# Mutating an antibody Fv against a plasmid stabilization system protein

The target was a plasmid stabilization system protein from Verrucomicrobiota.

Target sequence: MKPIGVHAEAMEELADAMAFYESRAAGLGIDLQEKVDAAFARIQQSPEAWPPHKRGRFRKFFVERFPYVVFYLELPESILIVAIAHASRRPDYWTRRRVAE

Starting Fv, numbered sequentially along each chain: VH: EVQLQESGPSLVKPSQTLSLTCSVTGDSVTSLAWSWIRKFPGNKLEYMGYINIDGSTGYHPSLKSRISITRDTSKNQYYLQLNSVTTEDTATYYCASGLGDVWGAGTTVTVSS VL: DIVLTQSPATLSVTPGDSVSLSCRASQSVKYFLHWYQQKSHESPRLLIKYLSVRVSGIPSRFSGSGSGTDFTLSINSVETEDFGMYFCQQSYKKIATFGGGTKLEIK

Folding the sequences together gives this model.
């Protein structure tokens, strides 16, 4: 299985999302993190199994229980998580993020 | 902008109940989780407990027998009640958002006979 | 009960020095580790959330790093406004705990 890498801006999105849920109830940020980790594991196990995002090279995975979408790209030696986006955000705000080749 | 302000007595006698109020402005007291945190002489911080948006609470195990955190939506306030205080409860008491990104100014409470 | 141990207790430095503050957890808190600053006569201020993510408005000279049980707050080129207390906090449990603090003071 290829290792998971997380784009710095995606990590910031995850931290902000965890902070948001934790601000509502103690422990909700942990619950979100667990569902995101489960999403990463499923992507890592079968990176080609999930829906493509439009006509580009990105794929998406919907996070269980939370309104977040994981956008990722399979690279030759790794899988890069490019965004962890709230479902209500403007589509494709993350597509210009730099991707190491 | 959320703002928090503590109020209550600055001096409480041993064995009495310490009661503090946190007044919330800029948001509803039911929109966020809130906490009470205290700072002892010597700069040690203790997270005392929280109240979530659904009203559920959790407390530090060492305080569980004598602490209560409640809220009043009509006054937009939440409260700390600490029973049976001793001189070891002398501290600066802070209200804070559950995340800890907004804090009140703090109120110093001395427990002394 | 998760104990956070901060070291050193006091750091005496000259403005312009770069410093590292240590926080060690008694068990893994993954990346649920946060850093606060408390200057004299002020309330605590959240600097770094979730291991390494600076809160909006925090200068880039502050950075967090580490893993699991060993965490570091780094301040590159300390400024006079940085003197005060620094606390780590874990949120891996619903009841948070704080480290004992490190005092950053002028040499």
């Amino acid at each position: 299985m290829k290792p998971i890498g997380v784009h710095a801006e995606a990590m910031e999105e995850l931290a902000d999302a965890m902070a948001f849920y934790e601000s509502r109830a103690a422990g909700l940020g942990i619950d979100l993190q667990e569902k995101v980790d489960a999403a990463f594991a499923r992507i890592q196990q079968s990176p080609e199994a999930w829906p493509p995002h439009k006509r580009g090279r990105f794929r998406k995975f919907f996070v269980e229980r939370f309104p977040y979408v994981v956008f990722y790209l399979e690279l030759p030696e790794s899988i890069l998580i490019v965004a962890i986006a709230h479902a209500s955000r403007r589509p494709d705000y993350w597509t210009r993020r730099r991707v190491a080749e | 902008e959320v703002q928090l302000q503590e109020s209550g007595p600055s001096l409480v006698k041993p064995s009495q109940t310490l009661s503090l109020t946190c007044s919330v402005t800029g948001d509803s007291v039911t929109s966020l989780a809130w906490s009470w945190i205290r700072k002892f002489p010597g700069n040690k911080l203790e997270y005392m407990g929280y109240i979530n948006i659904d009203g559920s609470t959790g407390y530090h195990p060492s305080l569980k027998s004598r602490i209560s955190i409640t809220r009043d939506t009509s006054k937009n306030q939440y409260y700390l009640q600490l029973n049976s205080v001793t001189t070891e409860d002398t501290a600066t008491y802070y209200c804070a958002s559950g995340l800890g990104d907004v804090w009140g100014a703090g109120t110093t409470v001395t427990v002394s006979s | 009960d998760i104990v956070l141990t901060q070291s050193p207790a006091t750091l005496s430095v000259t403005p312009g020095d770069s410093v590292s503050l240590s926080c060690r957890a008694s068990q893994s808190v993954k990346y649920f580790l946060h850093w606060y600053q408390q200057k004299s006569h002020e309330s605590p201020r959240l600097l770094i959330k979730y291991l390494s993510v600076r809160v909006s408005g925090i200068p880039s000279r502050f950075s967090g790093s580490g893993s699991g049980t060993d965490f570091t707050l780094s301040i590159n080129s300390v400024e006079t406004e940085d003197f005060g207390m620094y606390f780590c906090q874990q949120s891996y449990k619903k009841i948070a705990t704080f480290g004992g603090g490190t005092k950053l003071e002028i040499k």

Every structure and binding outcome here was predicted, and nothing was measured.

## Candidate 1

Heavy-chain I53->D was combined with light-chain Y50->H/K93->H. I53, in CDR-H2, had packed against target R24 and shared a backbone hydrogen bond with it. Y50, in CDR-L2, had rested on target A15, M18 and A19, while K93 in CDR-L3 had grazed target I30.

The candidate ranked far worse, and the starting design remained the template. It could not be placed reliably on the target. A smaller, more polar histidine may have covered that nonpolar helical patch poorly, but any of the mutations could have contributed.

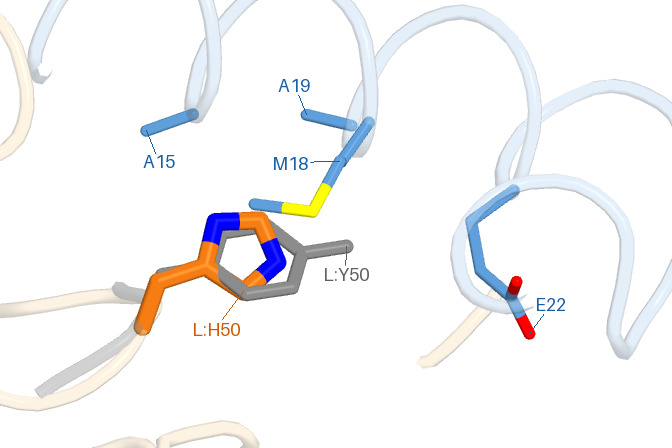
Light-chain Y50->H, overlaid on the earlier design's pose, with the old side chain gray, the new one orange and target A15, M18, A19 and E22 blue. Throughout, dashed lines are the polar contacts of just the one model drawn; a bond that most other predictions lack is treated as absent in the text.

## Candidate 2

Heavy-chain I53->D, at the contact with target R24, was now paired with light-chain V29->I, a CDR-L1 position with no consistent contact.

This pair came out ahead and became the template. D53 kept the packing and backbone bond, and I29 still made no steady contact. New hydrogen bonds joined the backbones of heavy-chain A33 and target R24, and linked light-chain Y31 to target Q33. Aspartate may suit the nearby arginine's charge, although no salt bridge appeared. Its acceptance here pointed to the light-chain mutations as the earlier problem.

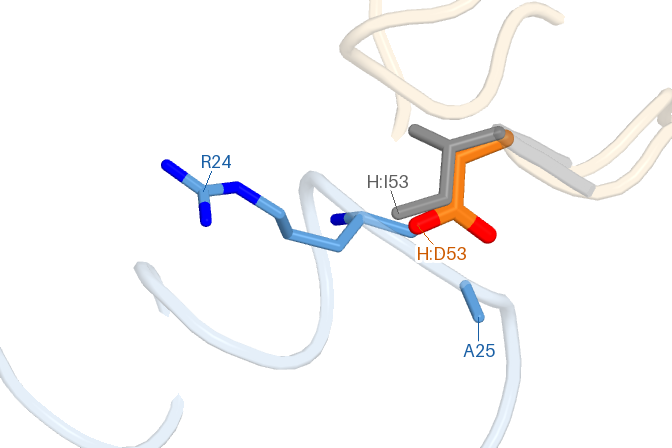
Heavy-chain I53->D beside target R24 and A25.

## Candidate 3

Light-chain F32->L/Y50->N replaced neighboring aromatic rings. F32, in CDR-L1, had packed against target M18, I30 and Q33, and Y50 against target A15, M18 and A19.

The prediction put this candidate far behind, with no dependable binding position. Removing both rings around target M18 may have stripped away too much nonpolar contact.

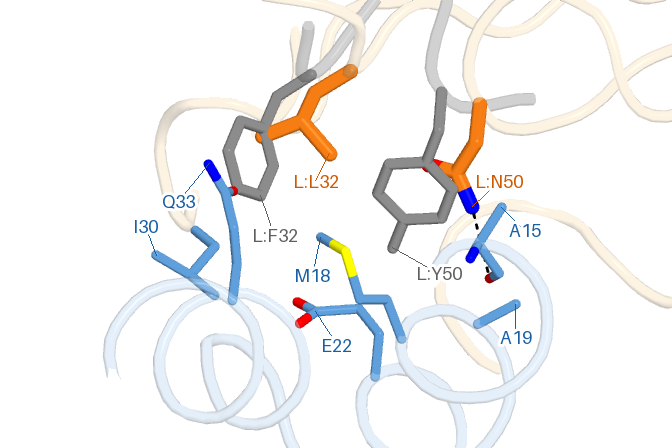
Light-chain F32->L/Y50->N with target A15, M18, A19, E22, I30 and Q33.

## Candidate 4

Light-chain Y31->I/F32->S altered CDR-L1. Both old residues had touched target M18 and Q33, with Y31 hydrogen-bonding to Q33 and F32 also reaching target I30.

The result ranked better and took over as the template. I31 packed against target M11, L14 and M18, while S32 only brushed the phenylalanine's former partners. Light-chain K49 lost its packing on target A15. Branched, nonpolar isoleucine plausibly suited the methionines and leucine, and serine may have eased crowding. Evidently position 32 did not need a ring.

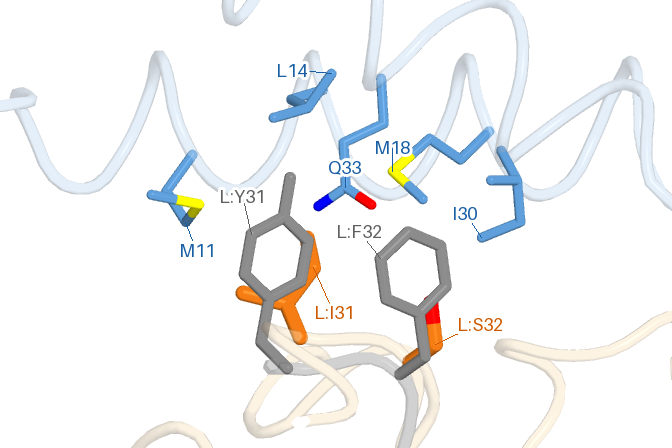
Light-chain Y31->I/F32->S with target M11, L14, M18, I30 and Q33.

## Candidate 5

Light-chain K30->L/K49->S removed two positive charges. K30, in CDR-L1, had packed on target Q33 and formed a salt bridge with target D37. Framework K49 had formed another with target D16.

This candidate ranked far worse. L30 still touched Q33, but S49 made no steady contact, and heavy-chain A33 stopped packing on target R24. The lost salt bridges were the likely cause, though their separate worth was unresolved.

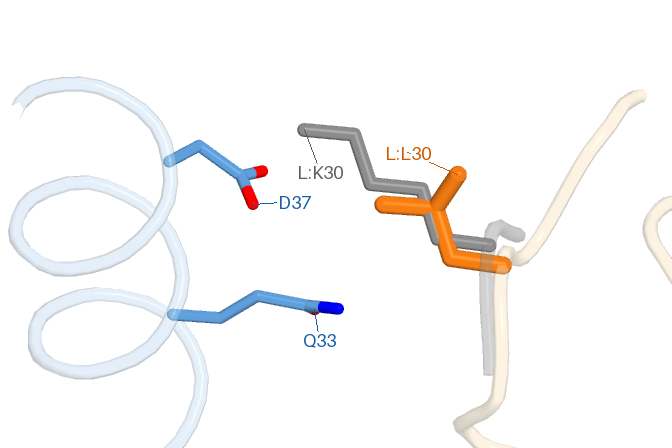
Light-chain K30->L near target Q33 and D37.

## Candidate 6

Heavy-chain D53->Y and light-chain S32->Y introduced tyrosines. D53 had contacted target R24, and S32 had lightly touched target M18, I30 and Q33.

The pair fell far behind the template. Y53 kept the R24 contacts and reached target A25, and the heavy-chain S31 backbone bonded to R24. Y32 packed against all the serine's neighbors and hydrogen-bonded to Q33. However, light-chain K30 lost its salt bridge to target D37, so the added bulk may have disturbed CDR-L1. More contact did not mean a better prediction.

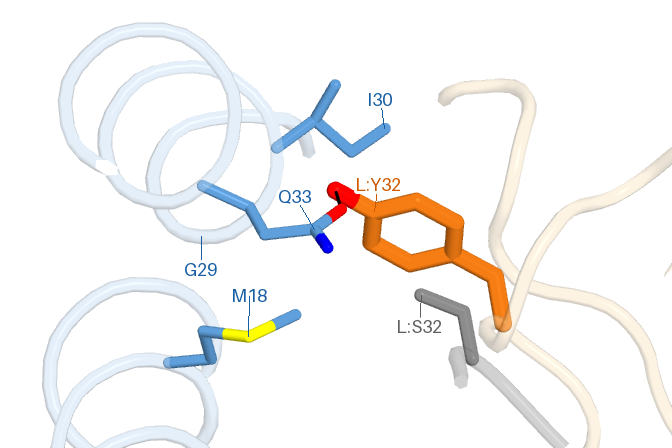
Light-chain S32->Y with target M18, G29, I30 and Q33.

## Candidate 7

Heavy-chain D53->E lengthened the acid beside target R24, and light-chain Y50->W enlarged the ring lying on target A15, M18 and A19.

Together they ranked far worse. E53 added a salt bridge to R24. W50 kept the tyrosine's contacts, hydrogen-bonded to the A15 backbone and extended to target E22 and I30. These contacts did not explain the decline.

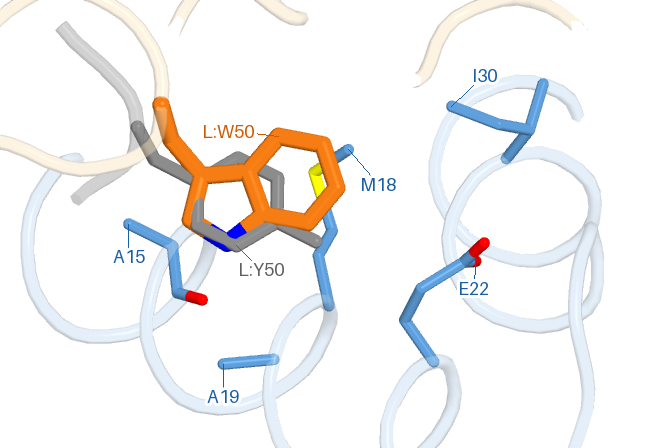
Light-chain Y50->W with target A15, M18, A19, E22 and I30.

## Candidate 8

Heavy-chain Y50->T/D53->Y accompanied light-chain V53->P. In CDR-H2, Y50 had packed on target A26 and D53 on target R24. In CDR-L2, V53 had lain against target E12 and A15.

This combination came out behind. Y53 again reached target A25, but T50 only skimmed A26, and P53 only skimmed A15. Light-chain K49 lost its salt bridge to target D16, and light-chain K94 left A26. Thinner packing probably hurt, and proline may have distorted its loop.

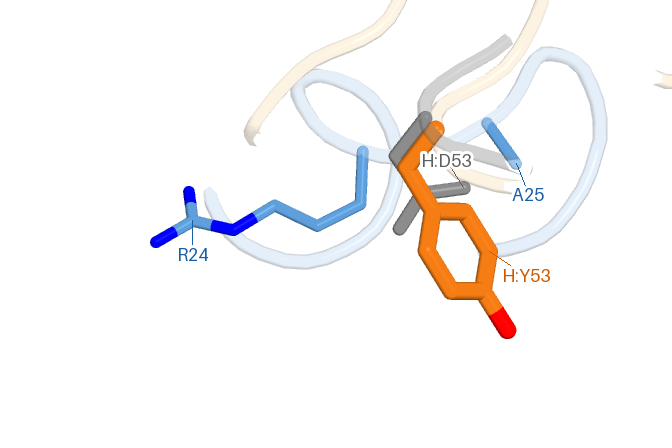
Heavy-chain D53->Y beside target R24 and A25.

## Candidate 9

Light-chain Y50->K/S91->G changed the tyrosine on target A15, M18 and A19, along with a CDR-L3 serine that had grazed target E22 and I30.

The ranking dropped steeply. K50 touched A15 and M18, and G91 brushed only I30. Target A19 lost contact with both light-chain position 50 and heavy-chain L99. A flexible, charged lysine was probably a poor substitute for a flat ring on this patch.

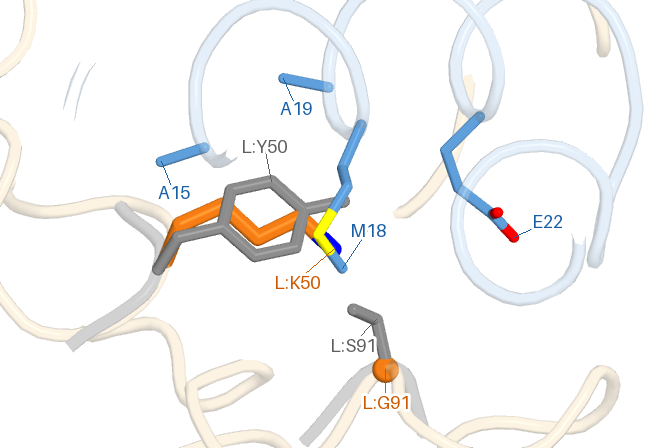
Light-chain Y50->K/S91->G with target A15, M18, A19 and E22.

## Candidate 10

Light-chain S32->N/V53->T/A96->K touched every light-chain CDR. S32 had lightly contacted target M18, I30 and Q33, and V53 had packed on target E12 and A15. A96, in CDR-L3, had no stable partner.

The candidate came out ahead in the prediction and became the new template. N32 hydrogen-bonded to Q33, T53 preserved the valine's packing, and K96 formed a salt bridge with target E22. Light-chain I31 no longer packed on M18. The new polar pairings plausibly outweighed that loss, though no mutation was tested alone.

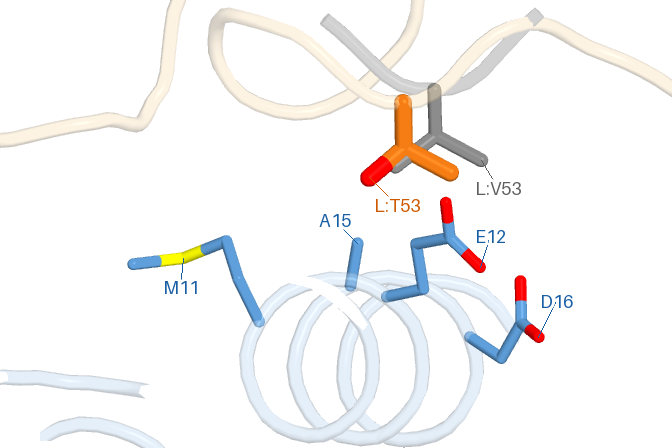
Light-chain V53->T with target M11, E12, A15 and D16.

## Candidate 11

Light-chain Y50->T/S52->N lay within CDR-L2. Y50 had covered target A15, M18 and A19, whereas S52 had just reached target M11.

It ranked far worse than the template. N52 remained marginal, T50 lost A19, and light-chain T53 came away from target E12. Threonine was probably too short to span the patch.

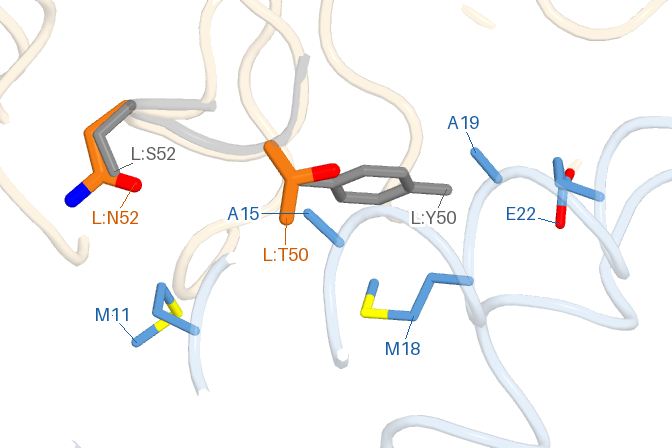
Light-chain Y50->T/S52->N with target M11, A15, M18, A19 and E22.

## Candidate 12

Light-chain Y50->G/K96->Y removed the ring from target A15, M18 and A19 and replaced the lysine paired with target E22.

The prediction placed it far behind. G50 merely grazed A15, which light-chain T53 also left. Y96 packed against E22 and hydrogen-bonded to it, without the charge pairing. Light-chain K30 gained packing on target Q33, and I31 on target M11 and L14, but this apparently could not offset the uncovered patch and lost salt bridge.

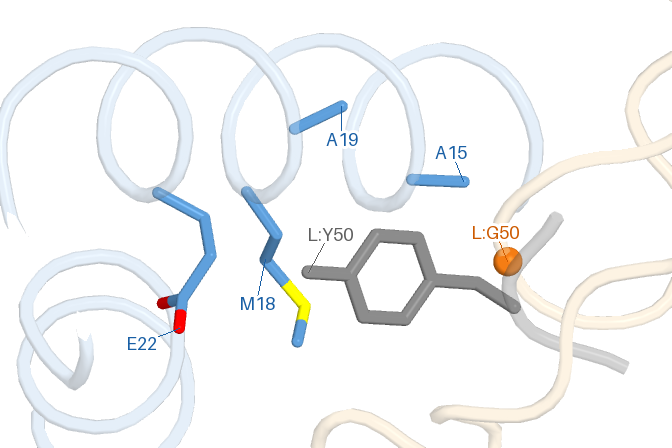
Light-chain Y50->G with target A15, M18, A19 and E22.

## Candidate 13

Light-chain T53->S/K93->V changed a threonine packed on target E12 and A15 and a lysine that had brushed target I30.

The candidate ranked about level, so the template stayed. S53 traded packing for a hydrogen bond to E12, V93 remained peripheral, and light-chain K49 gained contact with target A19. The small gains and losses may have balanced.

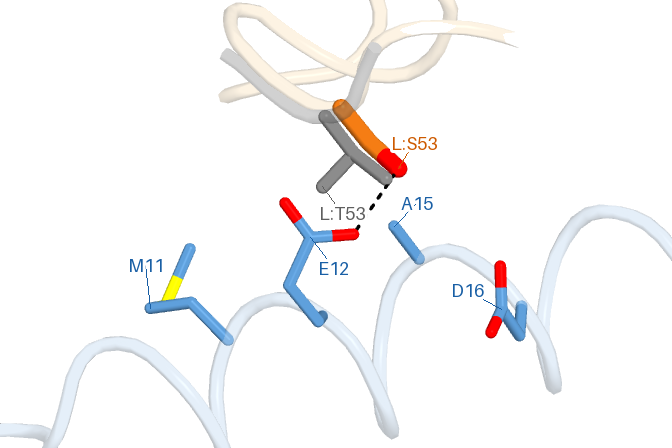
Light-chain T53->S with target M11, E12, A15 and D16.

## Candidate 14

In light-chain N32->K/K94->V, the asparagine had hydrogen-bonded to target Q33, and the CDR-L3 lysine had lain against target loop residues A26 and G27.

This pair ranked far worse. K32 kept the bond and packed on target I30 and Q33, while V94 reached only A26. Heavy-chain A33 gained contact with target A25, and light-chain T53 lost target E12. Either crowding at position 32 or shorter reach at 94 could have been responsible.

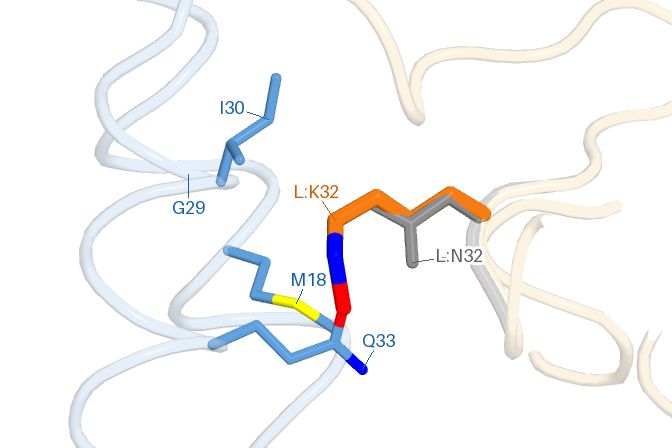
Light-chain N32->K with target M18, G29, I30 and Q33.

## Candidate 15

Heavy-chain L32->G/D53->V was joined by light-chain I95->P. L32, in CDR-H1, had packed on target S23, and D53 on target R24. I95, in CDR-L3, had no lasting contact.

The candidate came out far behind. V53 retained the packing and backbone bond, G32 only skimmed S23 and R24, and P95 found no partner. Heavy-chain A33 lost its backbone bond to R24, and light-chain K94 left target A26 and G27. Flexible glycine and rigid proline may each have displaced the neighboring residue.

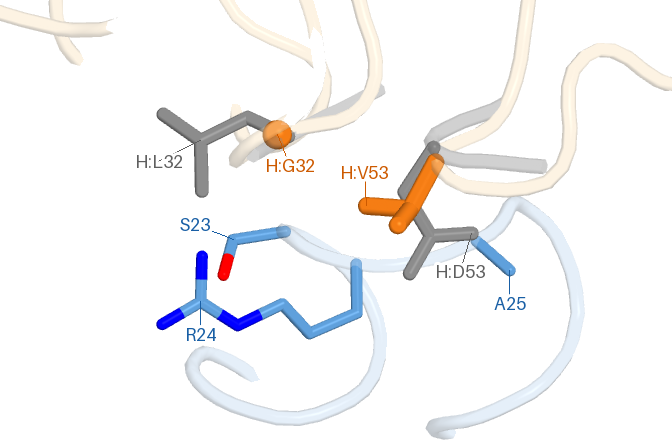
Heavy-chain L32->G/D53->V with target S23, R24 and A25.

## Candidate 16

Heavy-chain G98->Q and light-chain Y92->H altered the CDR3 loops. G98 had lightly touched target E22 and S23, and Y92 target I30.

The ranking was essentially unchanged, and the template was kept. H92 stayed marginal. Q98 hydrogen-bonded to E22 and packed on it and target A26, but light-chain K96 lost its E22 salt bridge, suggesting competition for one partner. Light-chain K30 and I31 gained packing on target Q33 and L14, respectively. Heavy-chain A33 lost its bond to target R24, and light-chain T53 left target E12.

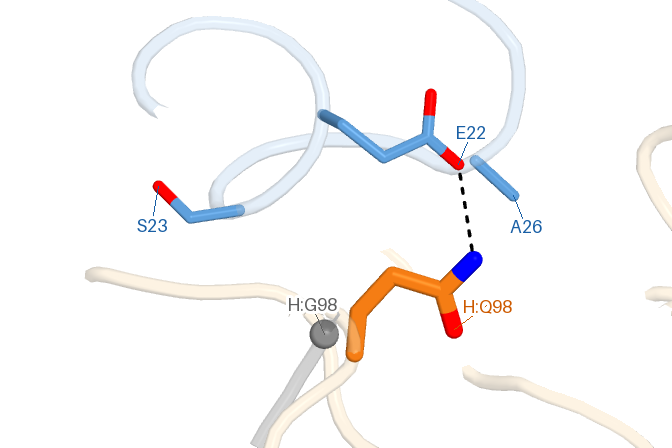
Heavy-chain G98->Q with target E22, S23 and A26.

## Candidate 17

Heavy-chain S31->M/D53->Q changed residues around target R24. S31, in CDR-H1, had grazed it, and D53 had packed against it and bonded to its backbone.

This candidate came out roughly even and was not carried forward. Both new residues reproduced the old contacts, though heavy-chain A33 lost its backbone bond to R24. A negative charge at position 53 therefore appeared dispensable.

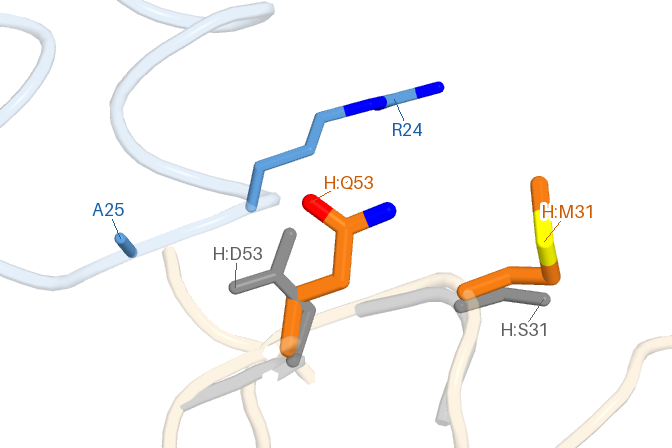
Heavy-chain S31->M/D53->Q beside target R24 and A25.

## Candidate 18

Heavy-chain Y50->F came with light-chain N32->D/Y50->W. The heavy-chain tyrosine had packed on target A26, the light-chain tyrosine on target A15, M18 and A19, and N32 had hydrogen-bonded to target Q33.

The combination ranked worse. All those contacts survived, and W50 added target E22, so the contacts offered no clear explanation. Tryptophan's bulk or the new negative charge near an acidic surface may have been unfavorable.

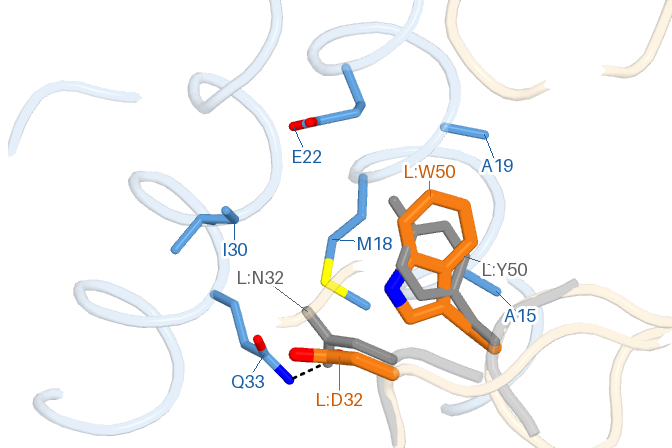
Light-chain N32->D/Y50->W with target A15, M18, A19, E22, I30 and Q33.

## The final design

Candidate 10 was the best overall. It carried heavy-chain I53->D and light-chain V29->I/Y31->I/F32->N/V53->T/A96->K, had a confidently modelled interface, and ranked far better than the start in predicted binding.

Final sequence: VH: EVQLQESGPSLVKPSQTLSLTCSVTGDSVTSLAWSWIRKFPGNKLEYMGYINDDGSTGYHPSLKSRISITRDTSKNQYYLQLNSVTTEDTATYYCASGLGDVWGAGTTVTVSS VL: DIVLTQSPATLSVTPGDSVSLSCRASQSIKINLHWYQQKSHESPRLLIKYLSTRVSGIPSRFSGSGSGTDFTLSINSVETEDFGMYFCQQSYKKIKTFGGGTKLEIK

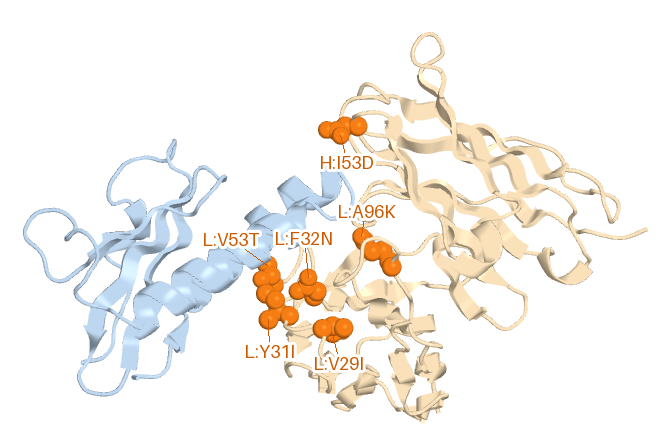
The final complex, with the target pale blue, the binder pale orange and side chains that differ from the start as orange spheres.

## What the predictions favored

Because mutations always came in groups, preferences at single positions remained inferences. The most consistent was for light-chain Y50 on target A15, M18 and A19, with heavy-chain L99 also touching A19. Every candidate that replaced this tyrosine fell behind, even with a larger ring.

Around that nonpolar patch, the predictions favored positive side chains facing the target's acids: light-chain K30 with D37, K49 with D16 and K96 with E22. Light-chain position 32 did best with a small, neutral, polar residue near target Q33, alongside isoleucine at 31. Light-chain position 53 accepted valine, threonine or serine near target E12 and A15.

Target S23 through G27 was held by backbone hydrogen bonds from heavy-chain A33 and D53, a hydrogen bond from heavy-chain N52 to the A26 backbone, and packing from heavy-chain L32, heavy-chain Y50 and light-chain K94. Heavy-chain position 53 kept its backbone bond with varied side chains, although aspartate or glutamine appeared in the best-ranked designs.

The predictions argued against removing the paired lysines, shortening the side chains that held the target's loop, placing bulk or charge at light-chain 32, and introducing glycine or proline in or beside contact positions. Extra contacts alone were no guarantee of a better rank.